A protein surface that mixes exposed greasy side chains with charges of both signs poses a double problem. A binder has to cover the nonpolar parts closely enough to exclude water, while giving nearby charged groups either a partner or room to stay solvated. This site on gamma-glutamylcyclotransferase from Cyanophyceae is such a surface, and an 86-residue minibinder meets it with helices 1 and 4. All structures and binding outcomes here are computed predictions, not assay results.

Target sequence: MSLFVYGTLKPGEFFYSRYCEAHLISAQAAIVRGLLFALPLGYPALAAGSDWVQGYLLHLKSDALEAIDELEDYDPTRAAGDNEYERIEVEVFDLAQNSIGKAWTYRMELKRILTLRGHWLPNGMWTGNAESIEF

Starting binder: MSRAEKALELLMEIIQKLLKLPPDEIDEFIEELEKEPDPEFEELKKRFVELLKKYVGSGEIDPESLMLLQKAAARIVRKVEEEEEQ

Each step edits the reference, meaning the best design so far. Edits are always to the binder, and target residues are marked as such.

Q: E81M replaces a helix 4 glutamate that forms a salt bridge with target R112 and a hydrogen bond with target T115. Is the variant predicted to bind more tightly than the reference?

A: No, less tightly, and it has no reliable modelled pose. Methionine cannot reproduce those polar contacts, which probably explains the loss.

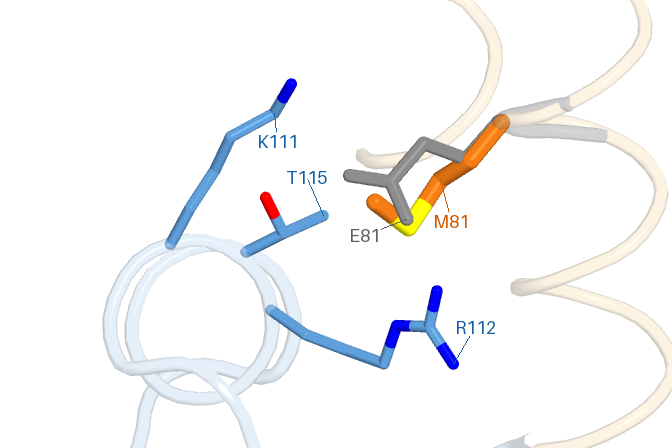
E81M, with the old side chain in gray, the new one in orange and target K111, R112 and T115 in blue. Only one of the repeated predictions is pictured each time, with dashes for its possible hydrogen bonds; only those that persist from model to model count as bonds in the text.

Q: A74, on helix 4, rests its methyl group against target Y43 and L116. Does A74V help, hurt or make no difference?

A: It hurts predicted binding and leaves the binder's placement uncertain. Valine branches right beside the backbone, and there may be too little room for that here.

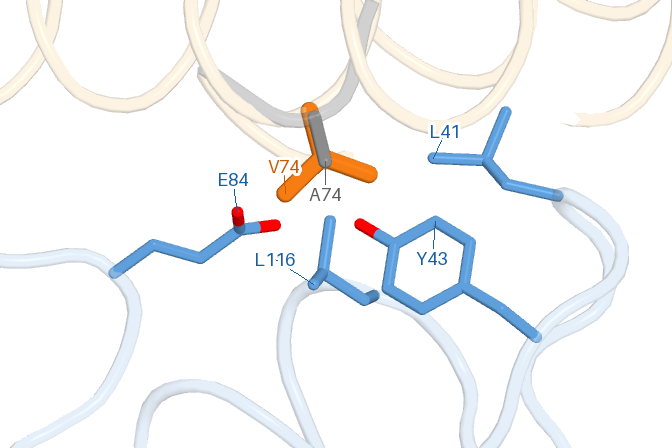
A74V laid onto the earlier design's pose, with target L41, Y43, E84 and L116.

Q: On helix 1, L8 lies against target L41, L116 and R117, while M12 meets target P40. Is complex formation favored or disfavored by L8F/M12A?

A: Disfavored in the prediction, with no convincing pose. The phenyl ring may crowd its neighbors, or alanine may leave target P40 uncovered, but the effects cannot be separated.

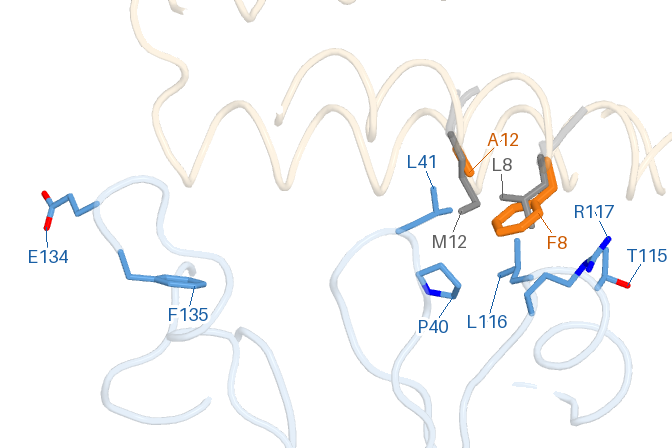
L8F/M12A near target P40, L41, L116 and R117.

Q: On helix 4, L68 touches target F15 and V77 touches target L116. True or false: L68E/V77I would favor binding over the reference.

A: False; it is predicted to disfavor binding, and the docking becomes unclear. A carboxylate against a phenyl ring is a plausible cost, though the bulkier isoleucine could also contribute.

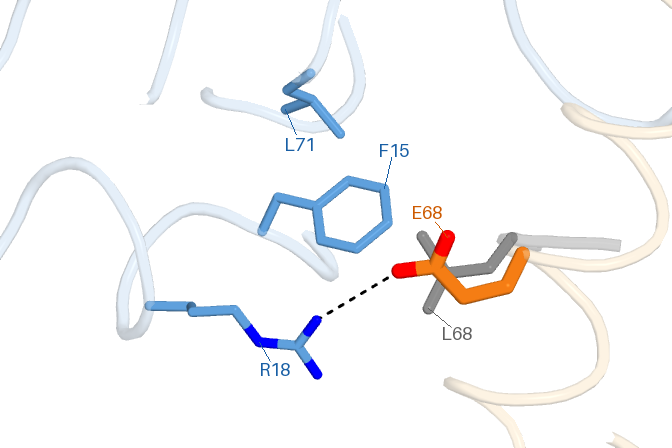
L68E beside target F15, R18 and L71.

Q: A74G removes the methyl group that contacts target Y43 and L116. What's the binding verdict?

A: Favorable: stronger predicted binding, so A74G joins the reference. Glycine only grazes target L41, Y43, E84 and L116, and binder R78 stops packing against target D82. Glycine usually costs helix stability, so this gain, together with the valine result, suggests that clearance matters more at this spot.

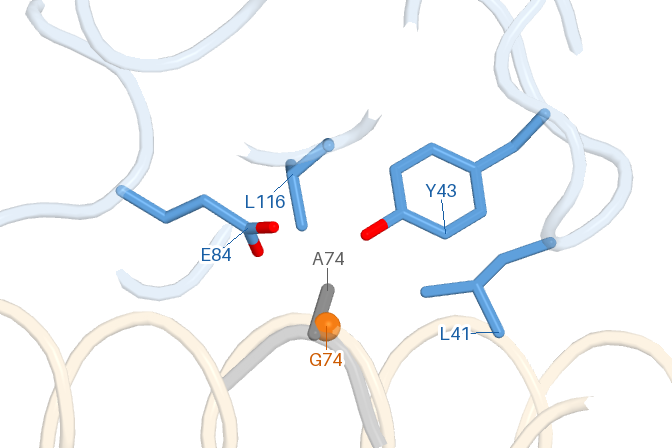
A74G among target L41, Y43, E84 and L116.

Q: P63, early in helix 4, sits against target F14. Is the P63I variant expected to bind more tightly than the reference?

A: No, far less tightly, and no dependable pose emerges. Proline pairs well with aromatic rings and suits the first turn of a helix, so isoleucine may disturb both the contact and the local backbone.

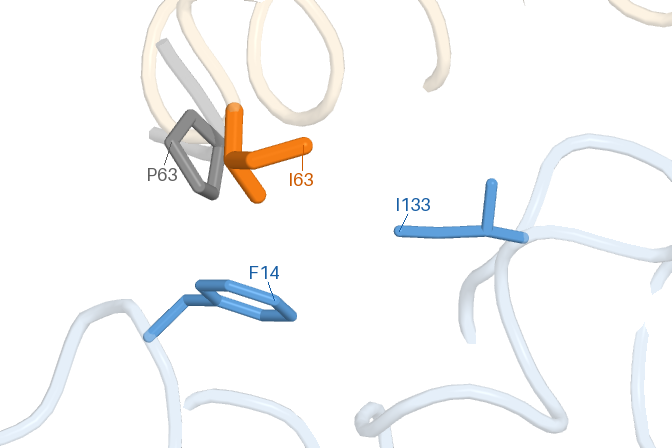
P63I with target F14 and I133.

Q: In the reference, M12 on helix 1 contacts target P40, L41 and F135. How does M12L rate: helpful, harmful or neutral?

A: Helpful to predicted binding, and it is kept. Leucine holds on to target P40 and L41 while giving up target F135, and binder E64 now packs against target R18. A less flexible side chain may cover this patch at a lower entropic cost.

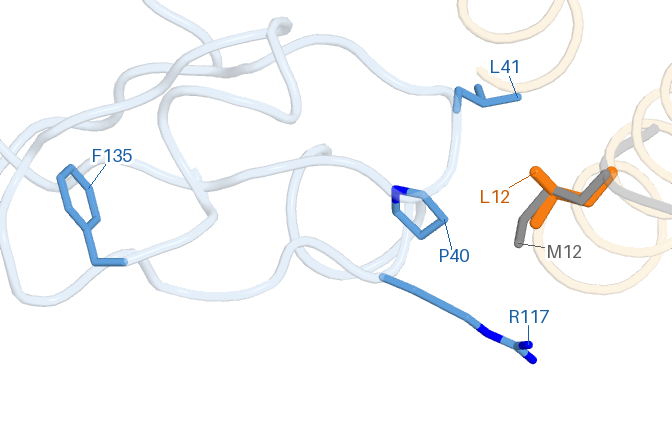
M12L with target P40, L41, R117 and F135.

Q: I15, on helix 1, just brushes target L41. Does I15V favor or disfavor complex formation?

A: The prediction is that it disfavors it. Valine makes no lasting contact with the target. So faint a contact hardly explains the loss alone, and the missing carbon may also support the binder's own packing.

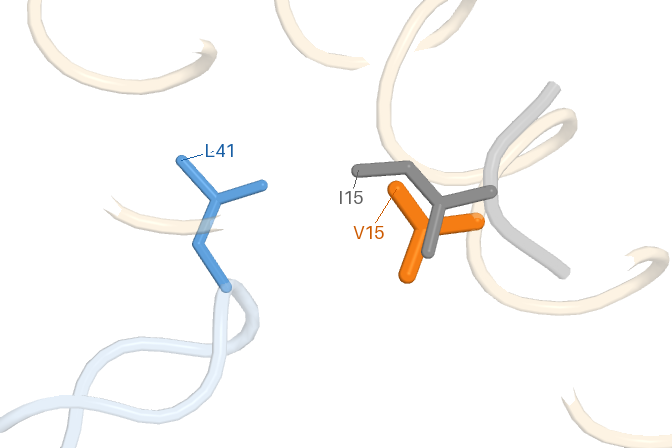
I15V near target L41.

Q: E64, on helix 4, leans on target F15 and R18 and forms a salt bridge with the latter. True or false: E64K would favor binding.

A: False; modelled binding weakens. Lysine still touches target F15 but loses target R18, probably because the positive charges repel.

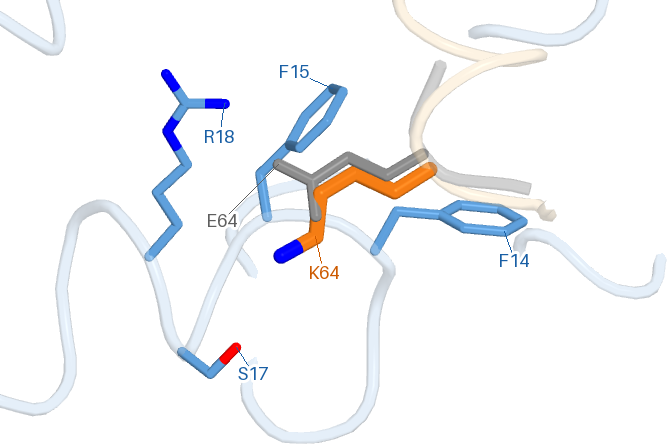
E64K beside target F14, F15, S17 and R18.

Q: R75, on helix 4, lies against target D73 and pairs with its charge. What's the verdict on R75L?

A: Unfavorable: weaker predicted binding. Leucine contacts target D73 and E84, but it likely shields these acids from water without compensating for their charge.

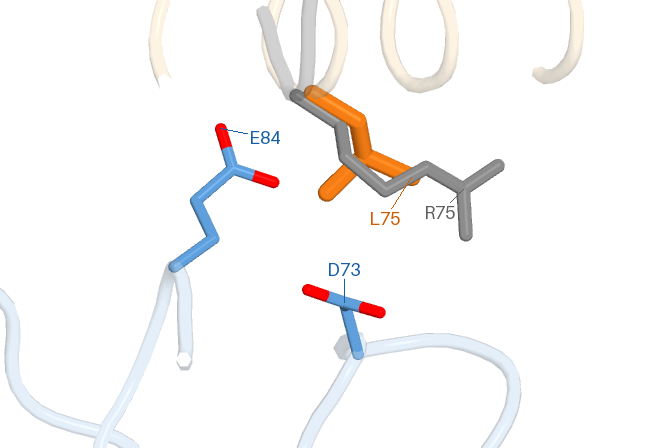
R75L with target D73 and E84.

Q: E9, on helix 1, packs against target R117 and forms a salt bridge with it. Does the E9K variant bind more tightly in the model?

A: No, less tightly. Lysine finds no stable partner on the target, presumably because an attraction to the arginine has become a repulsion.

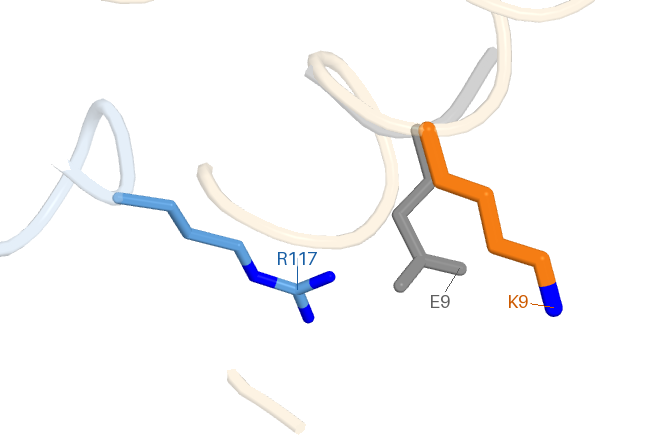
E9K near target R117.

Q: L19 on helix 1 has no persistent target contact, while E64 touches target F15 and is salt-bridged to target R18. Does L19H/E64V help, hurt or change nothing?

A: It helps predicted binding, and both edits carry forward. H19 also stays clear of the target, V64 nestles against target F15 and R18, and binder K71 gains contact with target F15. The salt bridge appears dispensable when nonpolar packing replaces it, although neither edit is tested alone.

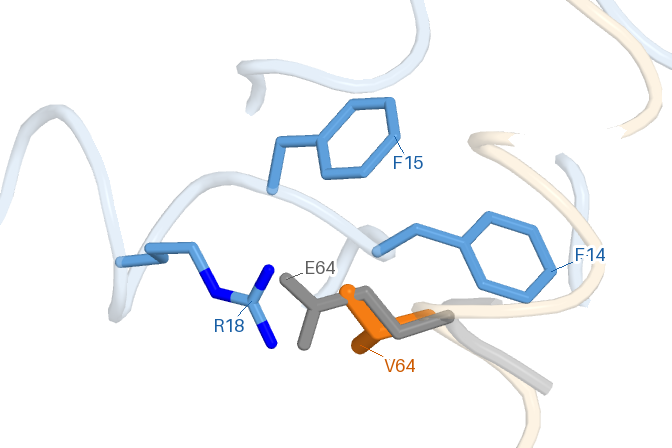
E64V beside target F14, F15 and R18.

Q: E85, at the end of helix 4, forms a salt bridge with target K111. Is complex formation favored or disfavored by E85N?

A: Neither; predicted binding is about the same, and the reference stands. Asparagine only skims target K111. An ion pair at a helix end, probably well exposed to water, may be worth little.

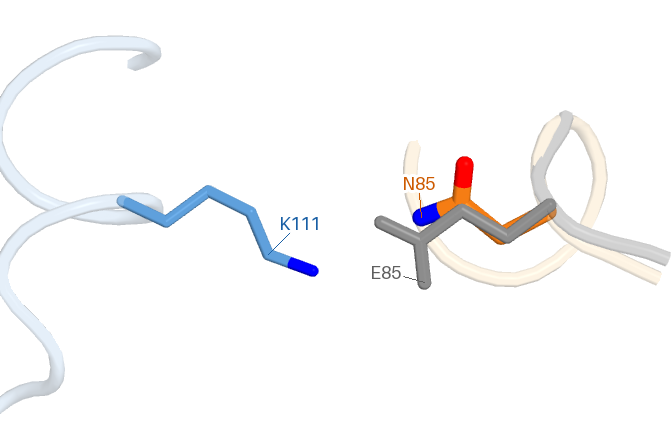
E85N near target K111.

Q: L8 contacts target L41, L116 and R117, and M67 on helix 4 sits among target T8, F14, F15, G42 and Y43. True or false: L8M/M67I would favor binding.

A: False; predicted binding is much weaker, with no trustworthy pose. Branched isoleucine may fail to reach where slender methionine fits, but the edit at position 8 could share the blame.

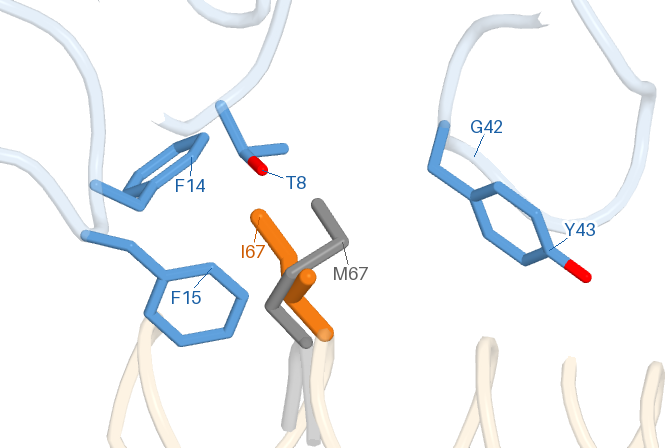
M67I among target T8, F14, F15, G42 and Y43.

Q: G74 lightly touches target L41, Y43 and E84, and E85 pairs with target K111. What's the binding verdict on G74I/E85V?

A: Unfavorable: far weaker predicted binding, and the binder cannot be placed with confidence. Crowding at position 74 is the likelier cause, given A74V and the tolerated E85N, though this pair does not isolate it.

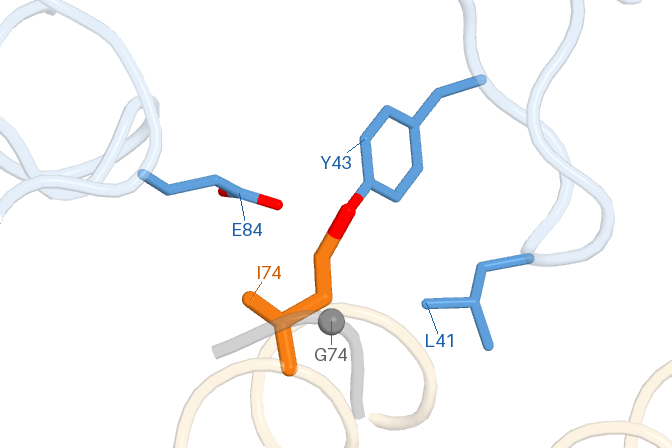
G74I with target L41, Y43 and E84.

Q: Binder E82, on helix 4, sits near another negative charge, target D82. Is the E82R variant predicted to bind more tightly than the reference?

A: Yes, more tightly, and it becomes the reference. Arginine lies against target G81 and forms a salt bridge with target D82, so turning repulsion into attraction probably drives the gain. Binder R78 also shifts, trading its salt bridge with target D73 and its hydrogen bond to the target D82 backbone for one to the target G81 backbone. It moves away from target R78 but nearer target R112, both like charges.

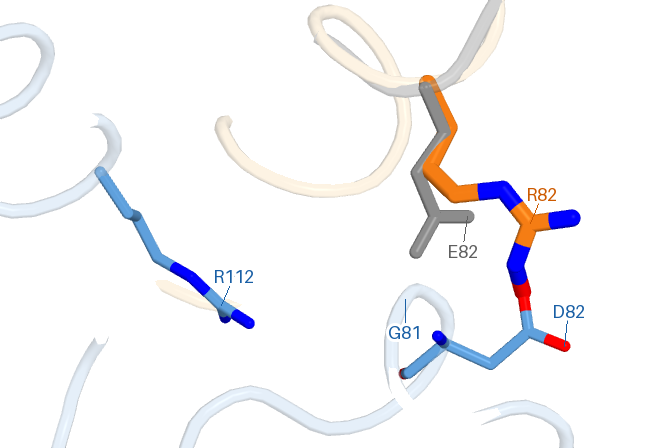
E82R with target G81, D82 and R112.

Q: Q16 on helix 1 makes no regular contact with the target, and L68 touches target F15. Is Q16K/L68F helpful, harmful or neutral?

A: Neutral in the prediction, so neither edit is kept. K16 stays off the target, F68 reaches target F15, Y19 and L71, and binder R75 gains a hydrogen bond to the backbone of target E70. The added contacts do not explain the flat result.

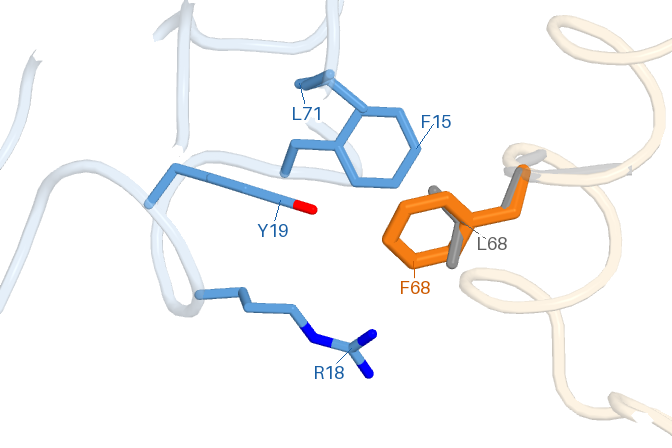
L68F among target F15, R18, Y19 and L71.

Q: Q70, on helix 4, rests on target L41 and hydrogen-bonds to its backbone. Does Q70K favor or disfavor complex formation?

A: Neither; computed binding barely changes, and Q70 stays. Lysine keeps the packing but loses the hydrogen bond, while binder R82 gains one to the backbone of target G81. The packing may be what counts, or the changes may offset each other.

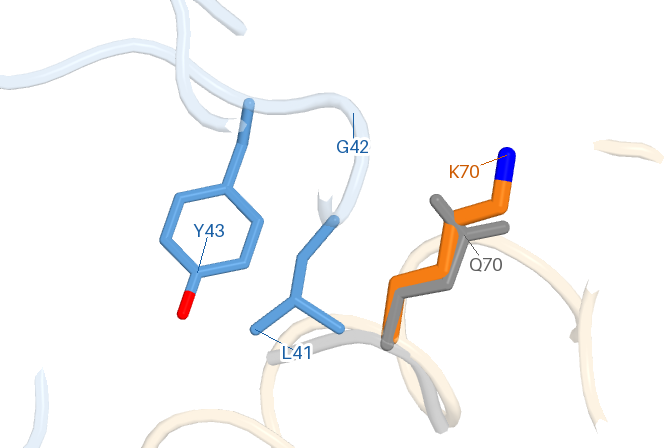
Q70K beside target L41, G42 and Y43.

Q: Binder R78, on helix 4, hydrogen-bonds to the target G81 backbone and presses against the like-charged target R112. True or false: R78M would favor binding.

A: False; predicted binding is essentially unaffected, and the reference holds. Methionine contacts target E84, R112, T115 and L116. Meanwhile, binder R82 loses its packing with target G81 and its salt bridge to target D82, bonding to that aspartate's backbone instead. The gains and losses plausibly cancel.

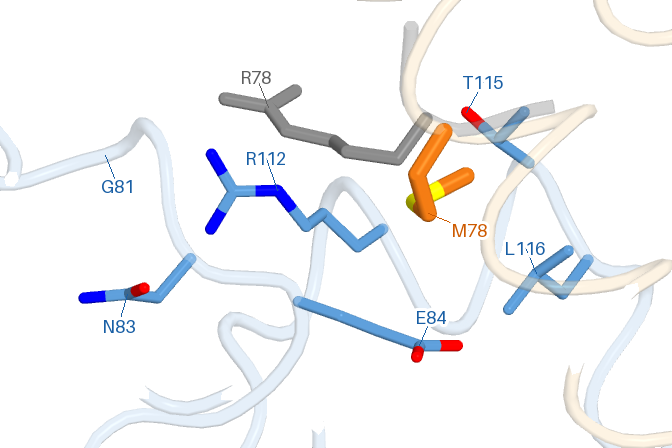
R78M among target G81, E84, R112, T115 and L116.

The best design overall carries M12L/L19H/E64V/A74G/E82R. It is predicted to bind far better than the start, and its modelled interface is a confident one.

Final binder: MSRAEKALELLLEIIQKLHKLPPDEIDEFIEELEKEPDPEFEELKKRFVELLKKYVGSGEIDPVSLMLLQKAAGRIVRKVEREEEQ

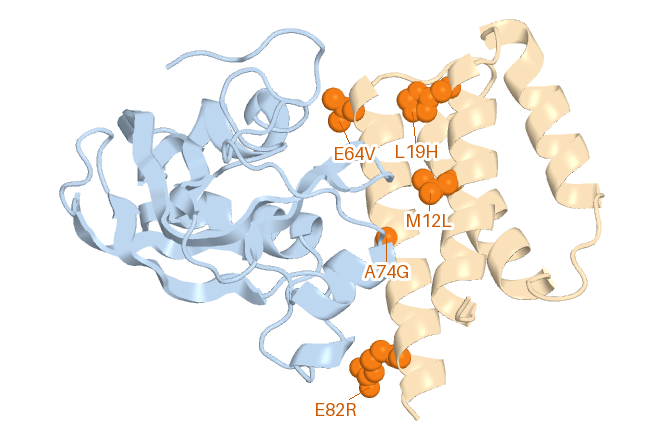
The final complex, with the target in pale blue, the binder in pale orange and side chains that differ from the start as orange spheres.

So what does this target want? The predictions favor a closely fitted nonpolar center. On helix 4, P63, V64, M67 and L68 cover the area around target F14 and F15, with M67 extending to target Y43. On helix 1, leucines at 8 and 12 cover target L41 and its neighbors, and isoleucine is preferred to valine at 15. Position 74 does best with no side chain at all.

Around that center, the predictions favor complementary polar groups: E9 for target R117, R75 near target D73, E81 by target R112 and T115, and R82 for target D82. Binder K71 also pairs with target E72, though it is never edited. Positions 70, 78 and 85 each tolerate a substitution, and phenylalanine is accepted at 68 alongside Q16K.

The models argue against bulk at 74, positive charge at 9 or 64, nonpolar replacements at 75 or 81, and swapping the proline at 63 for isoleucine. An acid at 68 and a branched residue at 67 also look risky, although that evidence comes only from paired edits.